# Side-chain edits in a minibinder against a RelE/StbE family toxin

The target is an mRNA interferase toxin of the RelE/StbE family, part of a type II toxin-antitoxin system from the Parcubacteria group. Its binding site combines a strand near the amino terminus with the helices that follow, presenting a hydrophobic patch bordered by charged and polar residues. The binder is a helical protein of 91 residues. All structures and binding effects described here come from computation, and none has been measured.

Target sequence: MIAVHFKPTFVRQFKKLPSDLQDEVIEKIHEFKHSKNHKKLKVHKLRGALKNYYSFSIDYKNRIVFQYENNREVVFVYIGDHNIYR

Starting binder sequence: SKKLMKKMRIAAEQIRSLKKEIDEAIKKKGPTPMTKAIAKEAAKTMKEANKAIKEMKKMNDESDEDDLKKVLKKLRSNLRKLFTLLDKLLQ

Backbone model:
Amino acid sequence: MIAVHFKPTFVRQFKKLPSDLQDEVIEKIHEFKHSKNHKKLKVHKLRGALKNYYSFSIDYKNRIVFQYENNREVVFVYIGDHNIYR
Amino acid sequence: SKKLMKKMRIAAEQIRSLKKEIDEAIKKKGPTPMTKAIAKEAAKTMKEANKAIKEMKKMNDESDEDDLKKVLKKLRSNLRKLFTLLDKLLQ
């Protein structure tokens, strides 16, 4: 099971989400901690300026962006609209 | 309801995980008036969360759905409080 840590920017962004979305994010974080769910969550490596980052889907428009600290620990750095890929 | 029981267990696990993050952040910052106040609020939040977790443990998939929803709401409320405390620590 993968350990998840949070950057300050992620926590601030999470707090600004509507409560229903916050509840969904909590469930998706739980799913993410089990690597068997990574394909369903569309976990993938980002390209270009974000090439050292990964993302996975919350819903059709919201993503979490993260980095691996090692193969069993990650740090969540951003949550929001897919526009983060500009 | 199997779905409601699953959601409650997820919320309870995340409460424990987030409390651990808060404790680590307090330890890293050391004792200050701010970290002491947050530690006191975290302890109060955990008292209420543990009460809801005890209620959850007496329930099952066949429990009344309105009762399940009430306990889930308590767990989610306490989880949001813990996120607010973590936000204050990380600023």

Initially, the binder's first helix runs past target Ile26, Glu27, His30 and Lys33 and reaches His5 and Phe6. Its third helix covers target Phe6, Val11, Phe14 and Ile26 and forms salt bridges with Lys15, Asp23 and Glu27. Each mutant is made from, and compared with, the best design so far, called the incumbent. Edits always refer to binder positions.

## 1. L90Q

L90Q is expected to reduce affinity. Leu90, in the binder's third helix, rests against target Pro8. Glutamine keeps that contact and adds a hydrogen bond to the backbone of target Phe6, but binder Phe83 loses touch with target Ile26. The new bond may not repay the cost of shielding a polar amide from water.

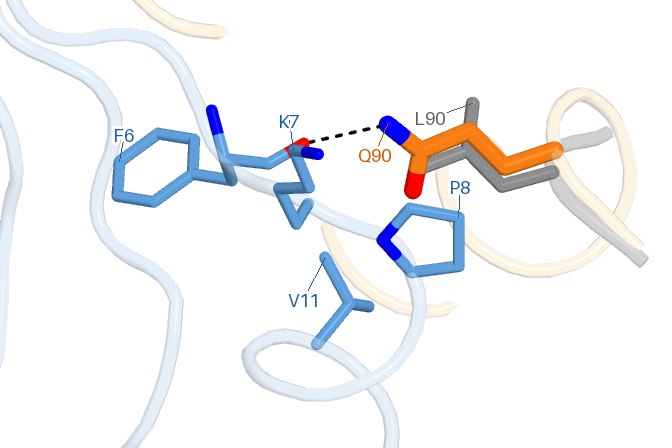
L90Q beside target Phe6, Lys7, Pro8 and Val11, with the old side chain in gray, the new one in orange and target residues in blue. Here and below, any dashes link polar atoms that lie close in one sampled model; the text follows the consensus of the predictions, so the two can differ.

## 2. E13T

A large reduction in affinity is expected from E13T. Glu13, in the binder's first helix, forms a salt bridge with target Lys33, whereas the short, neutral threonine only grazes target His30. Binder Phe83 again leaves target Ile26. The charge pair probably helps secure this pose.

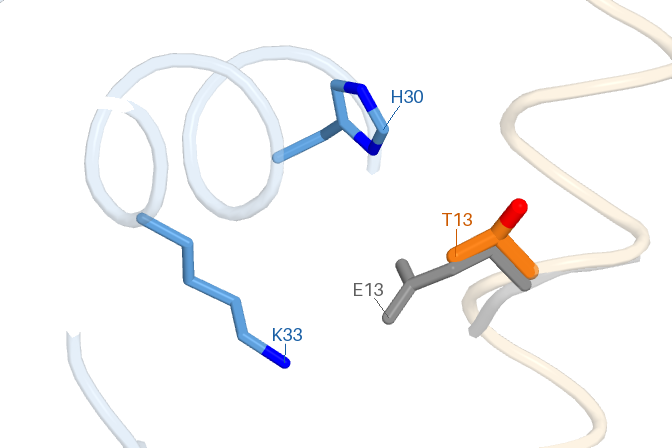
E13T with target His30 and Lys33.

## 3. I10K and Q14I

Together, I10K and Q14I are expected to reduce affinity. In the first helix, Ile10 lies against target Glu27 and His30, but lysine scarcely reaches His30. Position 14 trades target Ile26 for Glu27 and His30 as the pose shifts. Binder Glu21 swaps its hydrogen bond to target His5 for a salt bridge with Lys33, and binder Lys7 and Arg76 lose bridges to target Glu27 and Asp23, respectively. This mutant cannot separate the two edits.

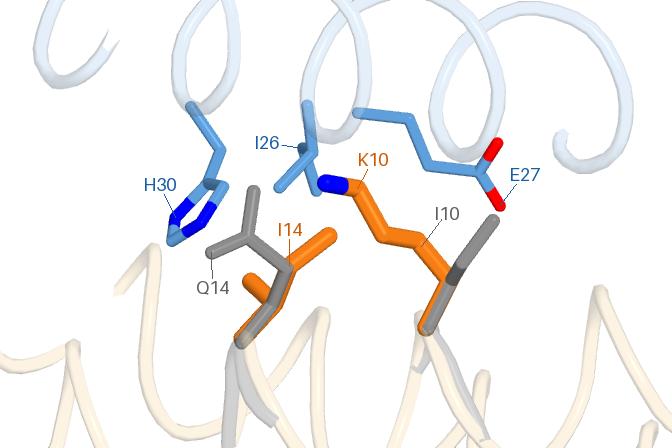
I10K and Q14I near target Ile26, Glu27 and His30, with the old binder laid onto the new pose.

## 4. I10R

I10R is expected to reduce affinity sharply. Where isoleucine offers nonpolar contact, arginine forms a salt bridge with target Glu27 and a hydrogen bond to His30. However, binder Lys7 loses its own bridge to Glu27, and binder Phe83 parts from target Ile26. Arginine seems to displace an existing charge pair while disturbing the packing. The starting design remains the incumbent.

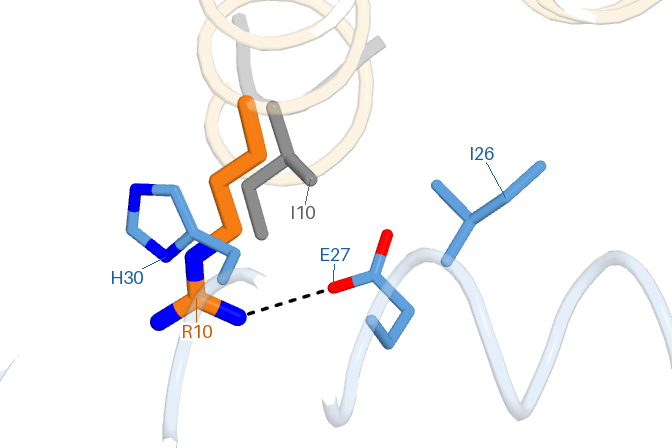
I10R with target Ile26, Glu27 and His30.

## 5. F83W and T84N

The pairing of F83W with T84N is expected to enhance affinity. In the third helix, Phe83 contacts target Phe6, Phe14 and Ile26; tryptophan gives up Ile26 but extends to Phe10 and Val11. Asn84 settles against target Lys15, which threonine only brushes. Broader coverage of the hydrophobic patch is a plausible cause, although either edit could contribute. Both carry forward in the new incumbent.

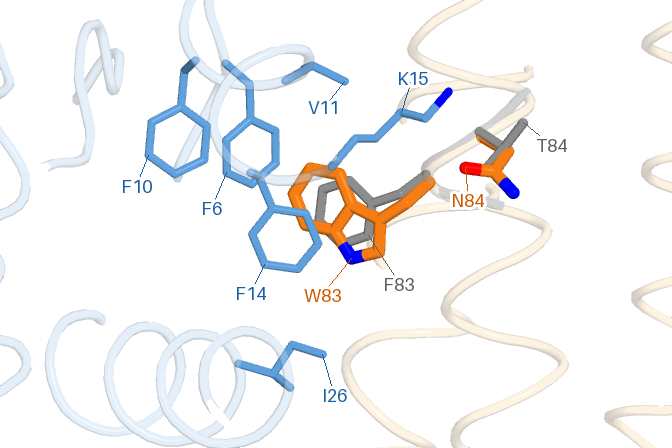
F83W and T84N among target Phe6, Phe10, Val11, Phe14, Lys15 and Ile26.

## 6. I10Y and S17Y

With I10Y and S17Y, affinity is expected to fall steeply. In the incumbent's first helix, Ile10 meets target Glu27 and His30, and Ser17 hydrogen-bonds to target Lys33. The mutant cannot be placed reliably on the target, so its contacts are unknown. Either bulky ring might crowd the interface.

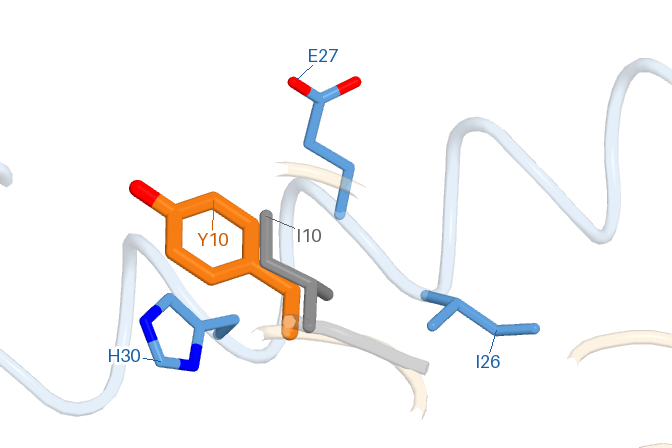
I10Y with target Ile26, Glu27 and His30.

## 7. I10L

I10L is expected to reduce affinity. Leucine contacts target Glu27 and His30 just as isoleucine does, but the surroundings rearrange. Binder Lys6 takes over the Glu27 salt bridge from binder Lys7, while binder Arg76 loses its bridge to Glu27 and its packing against target Asp23. Since the two side chains are isomers, shape probably matters here as well as hydrophobicity.

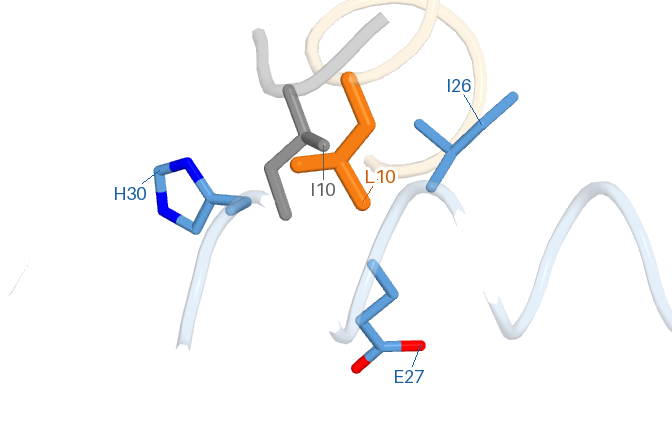
I10L with target Ile26, Glu27 and His30.

## 8. Q14I

On its own, Q14I is expected to enhance affinity, and it joins the incumbent. Glutamine lies against target Ile26; isoleucine keeps that contact and adds His30. Binder Trp83 also gains contact with Ile26, and binder Glu13 with His30. A nonpolar side chain presumably suits this hydrophobic neighbor better than an amide. The result points to I10K as the liability in mutant 3, though the backgrounds differ.

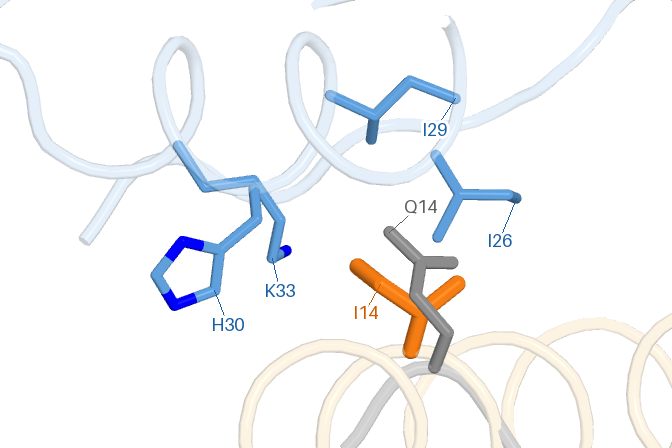
Q14I with target Ile26, Ile29, His30 and Lys33.

## 9. I14Y and R80Y

Combining I14Y and R80Y is expected to reduce affinity greatly. Binder Ile14 sits against target Ile26 and His30, while Arg80 in the third helix hydrogen-bonds to target Gln22 and pairs with Asp23. No dependable pose emerges for the mutant. Crowding at position 14, loss of the charge at position 80, or both could be responsible.

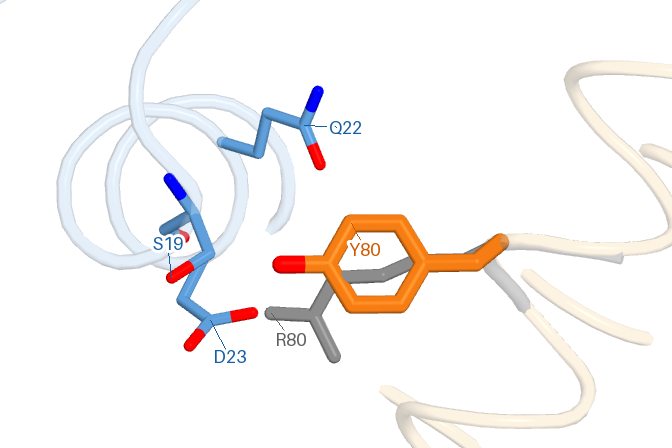
R80Y near target Ser19, Gln22 and Asp23, with the mutant laid onto the earlier design's pose.

## 10. L18T

For L18T, the expectation is a severe reduction in affinity. Leu18, in the first helix, makes only marginal contact with target Phe6, yet the threonine mutant has no credible placement. So light a contact does not explain the result. Leucine may support the binder's own fold, as threonine is more polar and less favorable in helices.

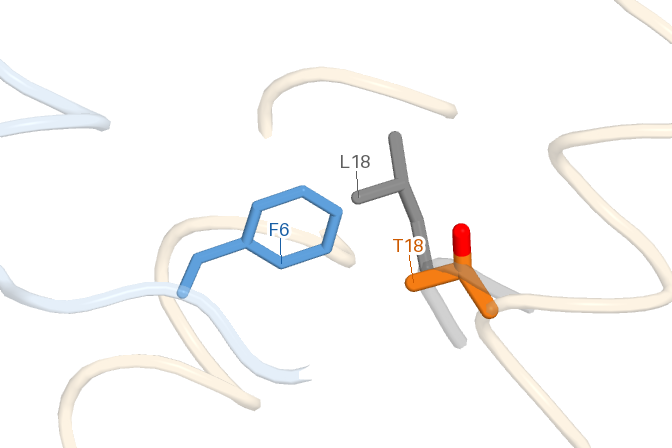
L18T with target Phe6.

## 11. K7L

K7L is expected to reduce affinity substantially. Lys7, early in the first helix, forms a salt bridge with target Glu27; leucine touches the same residue but cannot balance its charge. Binder Ile10 also loses Glu27, and binder Glu13 and Ile14 lose target His30. In this pose, the bridge appears to hold the helix against the target. Mutant 8 stays the incumbent.

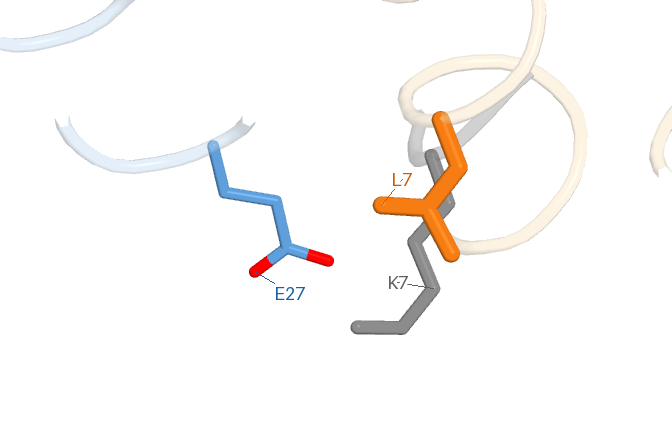
K7L with target Glu27.

## 12. D87M

D87M is expected to enhance affinity. Asp87, in the third helix, contacts target Val11 and forms a salt bridge with Lys15. Methionine abandons Lys15 and lies against target Phe6, Val11 and Phe14, where a flexible, nonpolar chain is likely a better match than a carboxylate.

The pose shifts as well. Binder Ile14 gains target Glu27, binder Trp83 gains target Ile29, and binder Glu21 pairs with target Lys33. Binder Ile10 and Glu13 draw back from target His30, and the bridge from binder Lys7 to Glu27 disappears, suggesting that its value depends on the pose. This mutant becomes the incumbent.

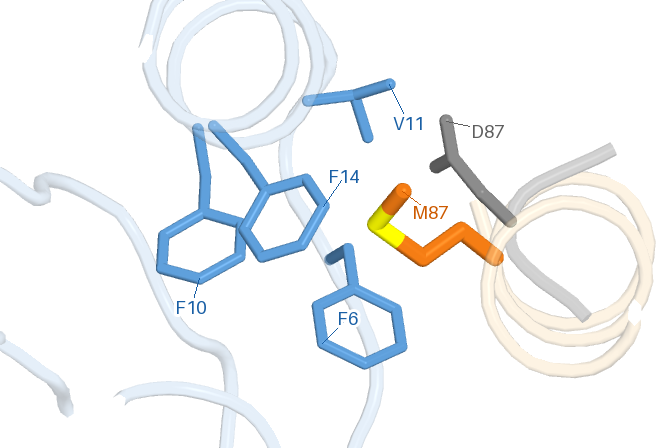
D87M among target Phe6, Phe10, Val11 and Phe14, with the old binder laid onto the new pose.

## 13. E13I and W83F

Enhanced affinity is expected from E13I together with W83F. Binder Glu13 by now has no salt bridge and only skims target His30, as does isoleucine. Phenylalanine preserves tryptophan's contacts with target Phe6, Phe14, Ile26 and Ile29. Binder Met87 additionally reaches target Phe10, and binder Arg80 packs against target Asp23. The smaller ring may leave methionine more room, but neither edit is tested alone. Both pass into the incumbent.

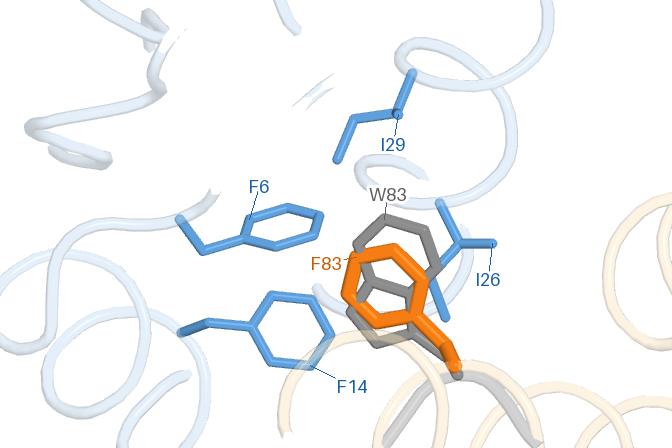
W83F with target Phe6, Phe14, Ile26 and Ile29.

## 14. S17D and L79I

S17D and L79I are expected to leave affinity about the same. Binder Ser17 lightly touches target His30 and His34, while aspartate packs against His30 and hydrogen-bonds to it. In the third helix, Ile79 keeps leucine's contact with target Ile26. The added bond may merely replace bonds to water, and the edits are not retained.

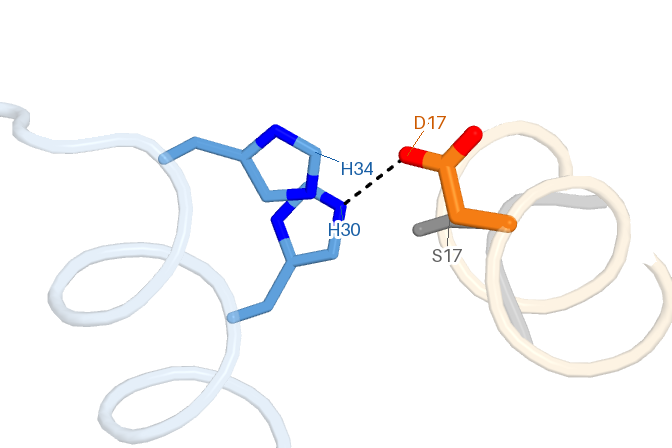
S17D with target His30 and His34.

## 15. R16Y

No appreciable change in affinity is expected from R16Y. Neither arginine nor tyrosine makes sustained contact with the target from this first-helix position, which probably explains why such different side chains are interchangeable. The incumbent keeps Arg16.

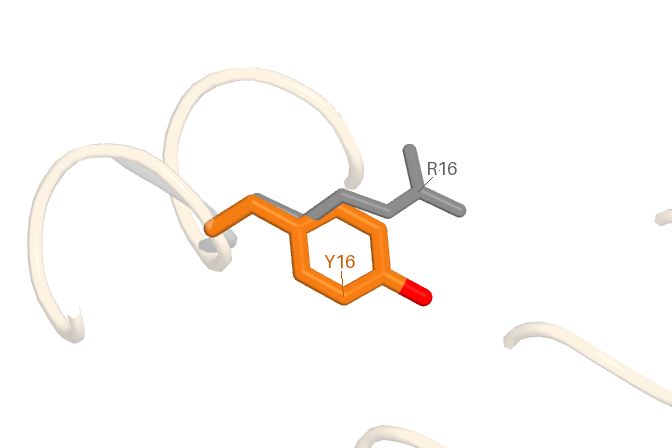
R16Y, with no target residue close enough to be drawn.

## 16. F83L and Q91N

F83L with Q91N is expected to reduce affinity markedly. Leu83 retains target Phe14 and Ile26 but loses Phe6 and Ile29. At the binder's terminus, Gln91 rests on target Pro8 and Val11, whereas the shorter asparagine only skirts target Phe6, Lys7 and Pro8. Binder Arg80 also loses its packing against target Asp23. Both edits thin the coverage of hydrophobic surface, so either may contribute.

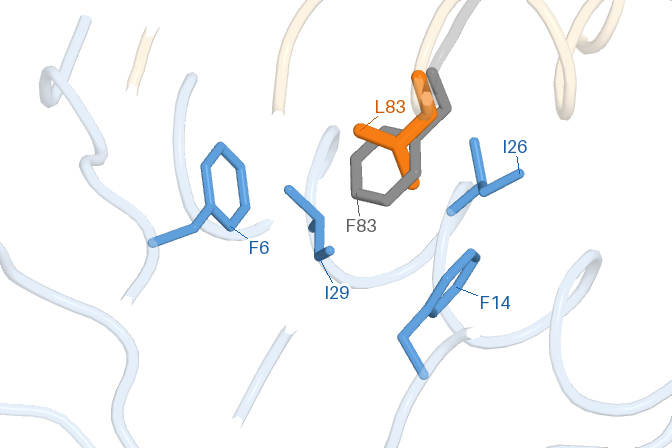
F83L with target Phe6, Phe14, Ile26 and Ile29.

## 17. I13K and S17A

Affinity is expected to hold roughly steady with I13K and S17A. Both binder positions make only glancing contact with target His30 before and after, and alanine drops serine's faint contact with target His34. They appear peripheral in this pose, and neither edit is kept.

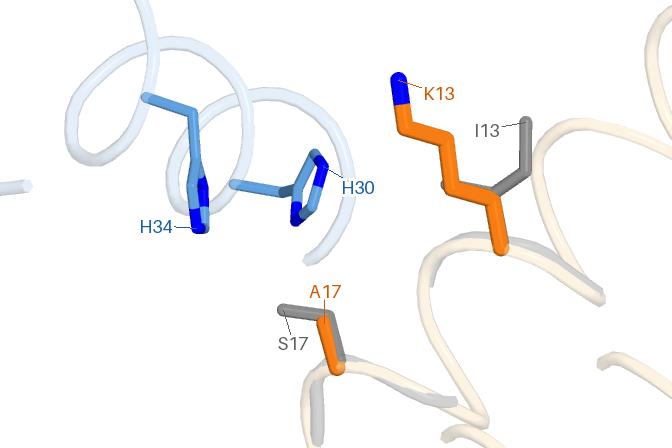
I13K and S17A with target His30 and His34.

## 18. L79S

L79S is expected to have little effect on affinity. Serine nearly loses leucine's contact with target Ile26, but binder Arg80 now lies against that residue. The nonpolar stretch of the arginine side chain may compensate. The incumbent is unchanged.

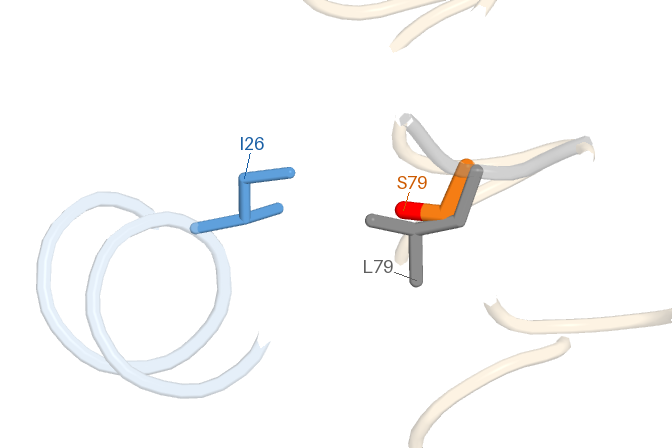
L79S with target Ile26.

## 19. I13M

With I13M, expected affinity is essentially unchanged. Methionine packs against target His30, which isoleucine hardly reaches. Any gain may be offset by the cost of ordering a flexible chain, and the edit is not adopted.

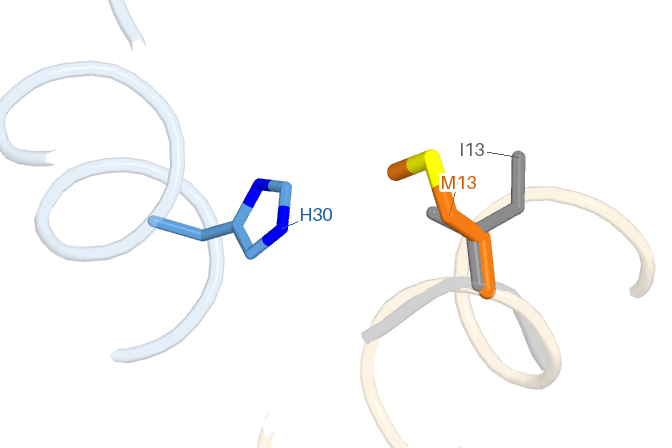
I13M with target His30.

## The final design

The best design overall is mutant 13, which has a confidently modelled interface and far higher expected affinity than the start. It carries E13I, Q14I, T84N and D87M, with position 83 restored to phenylalanine.

Final binder sequence: SKKLMKKMRIAAIIIRSLKKEIDEAIKKKGPTPMTKAIAKEAAKTMKEANKAIKEMKKMNDESDEDDLKKVLKKLRSNLRKLFNLLMKLLQ

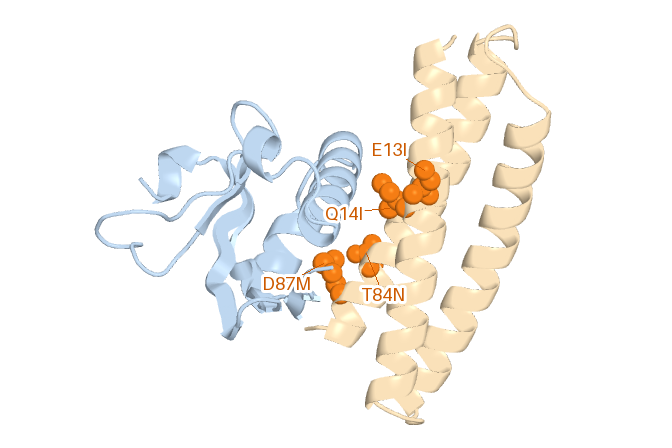
The final complex, with the target in pale blue, the binder in pale orange and side chains that differ from the start as orange spheres.

## What the target wants from a binder

Above all, the predictions favor nonpolar coverage of target Phe6, Phe10, Val11, Phe14, Ile26 and Ile29. The binder supplies it with an aromatic ring at position 83 and methionine at 87, the latter preferred even at the cost of a salt bridge. Binder Leu90 and Gln91 extend the interface over target His5, Phe6, Pro8 and Val11. Along target Glu27 and His30, the predictions favor isoleucine at binder positions 10 and 14, and leucine is best kept at position 18.

Charge pairs sit at the margins, linking binder Arg80 to target Asp23 and binder Glu21 to target Lys33. Bridges from binder positions 7 and 13 appear important in the earlier pose but are absent from the final one, in which positions 13, 16, 17 and 79 tolerate the substitutions tried.

The predictions disfavor arginine or leucine at binder position 10, threonine at 18 and glutamine at 90. They also caution against tyrosines at 10, 14, 17 and 80 and smaller side chains at 83 and 91, although these are tested only in pairs. An extra hydrogen bond or salt bridge is not expected to help when it comes at the expense of nonpolar packing.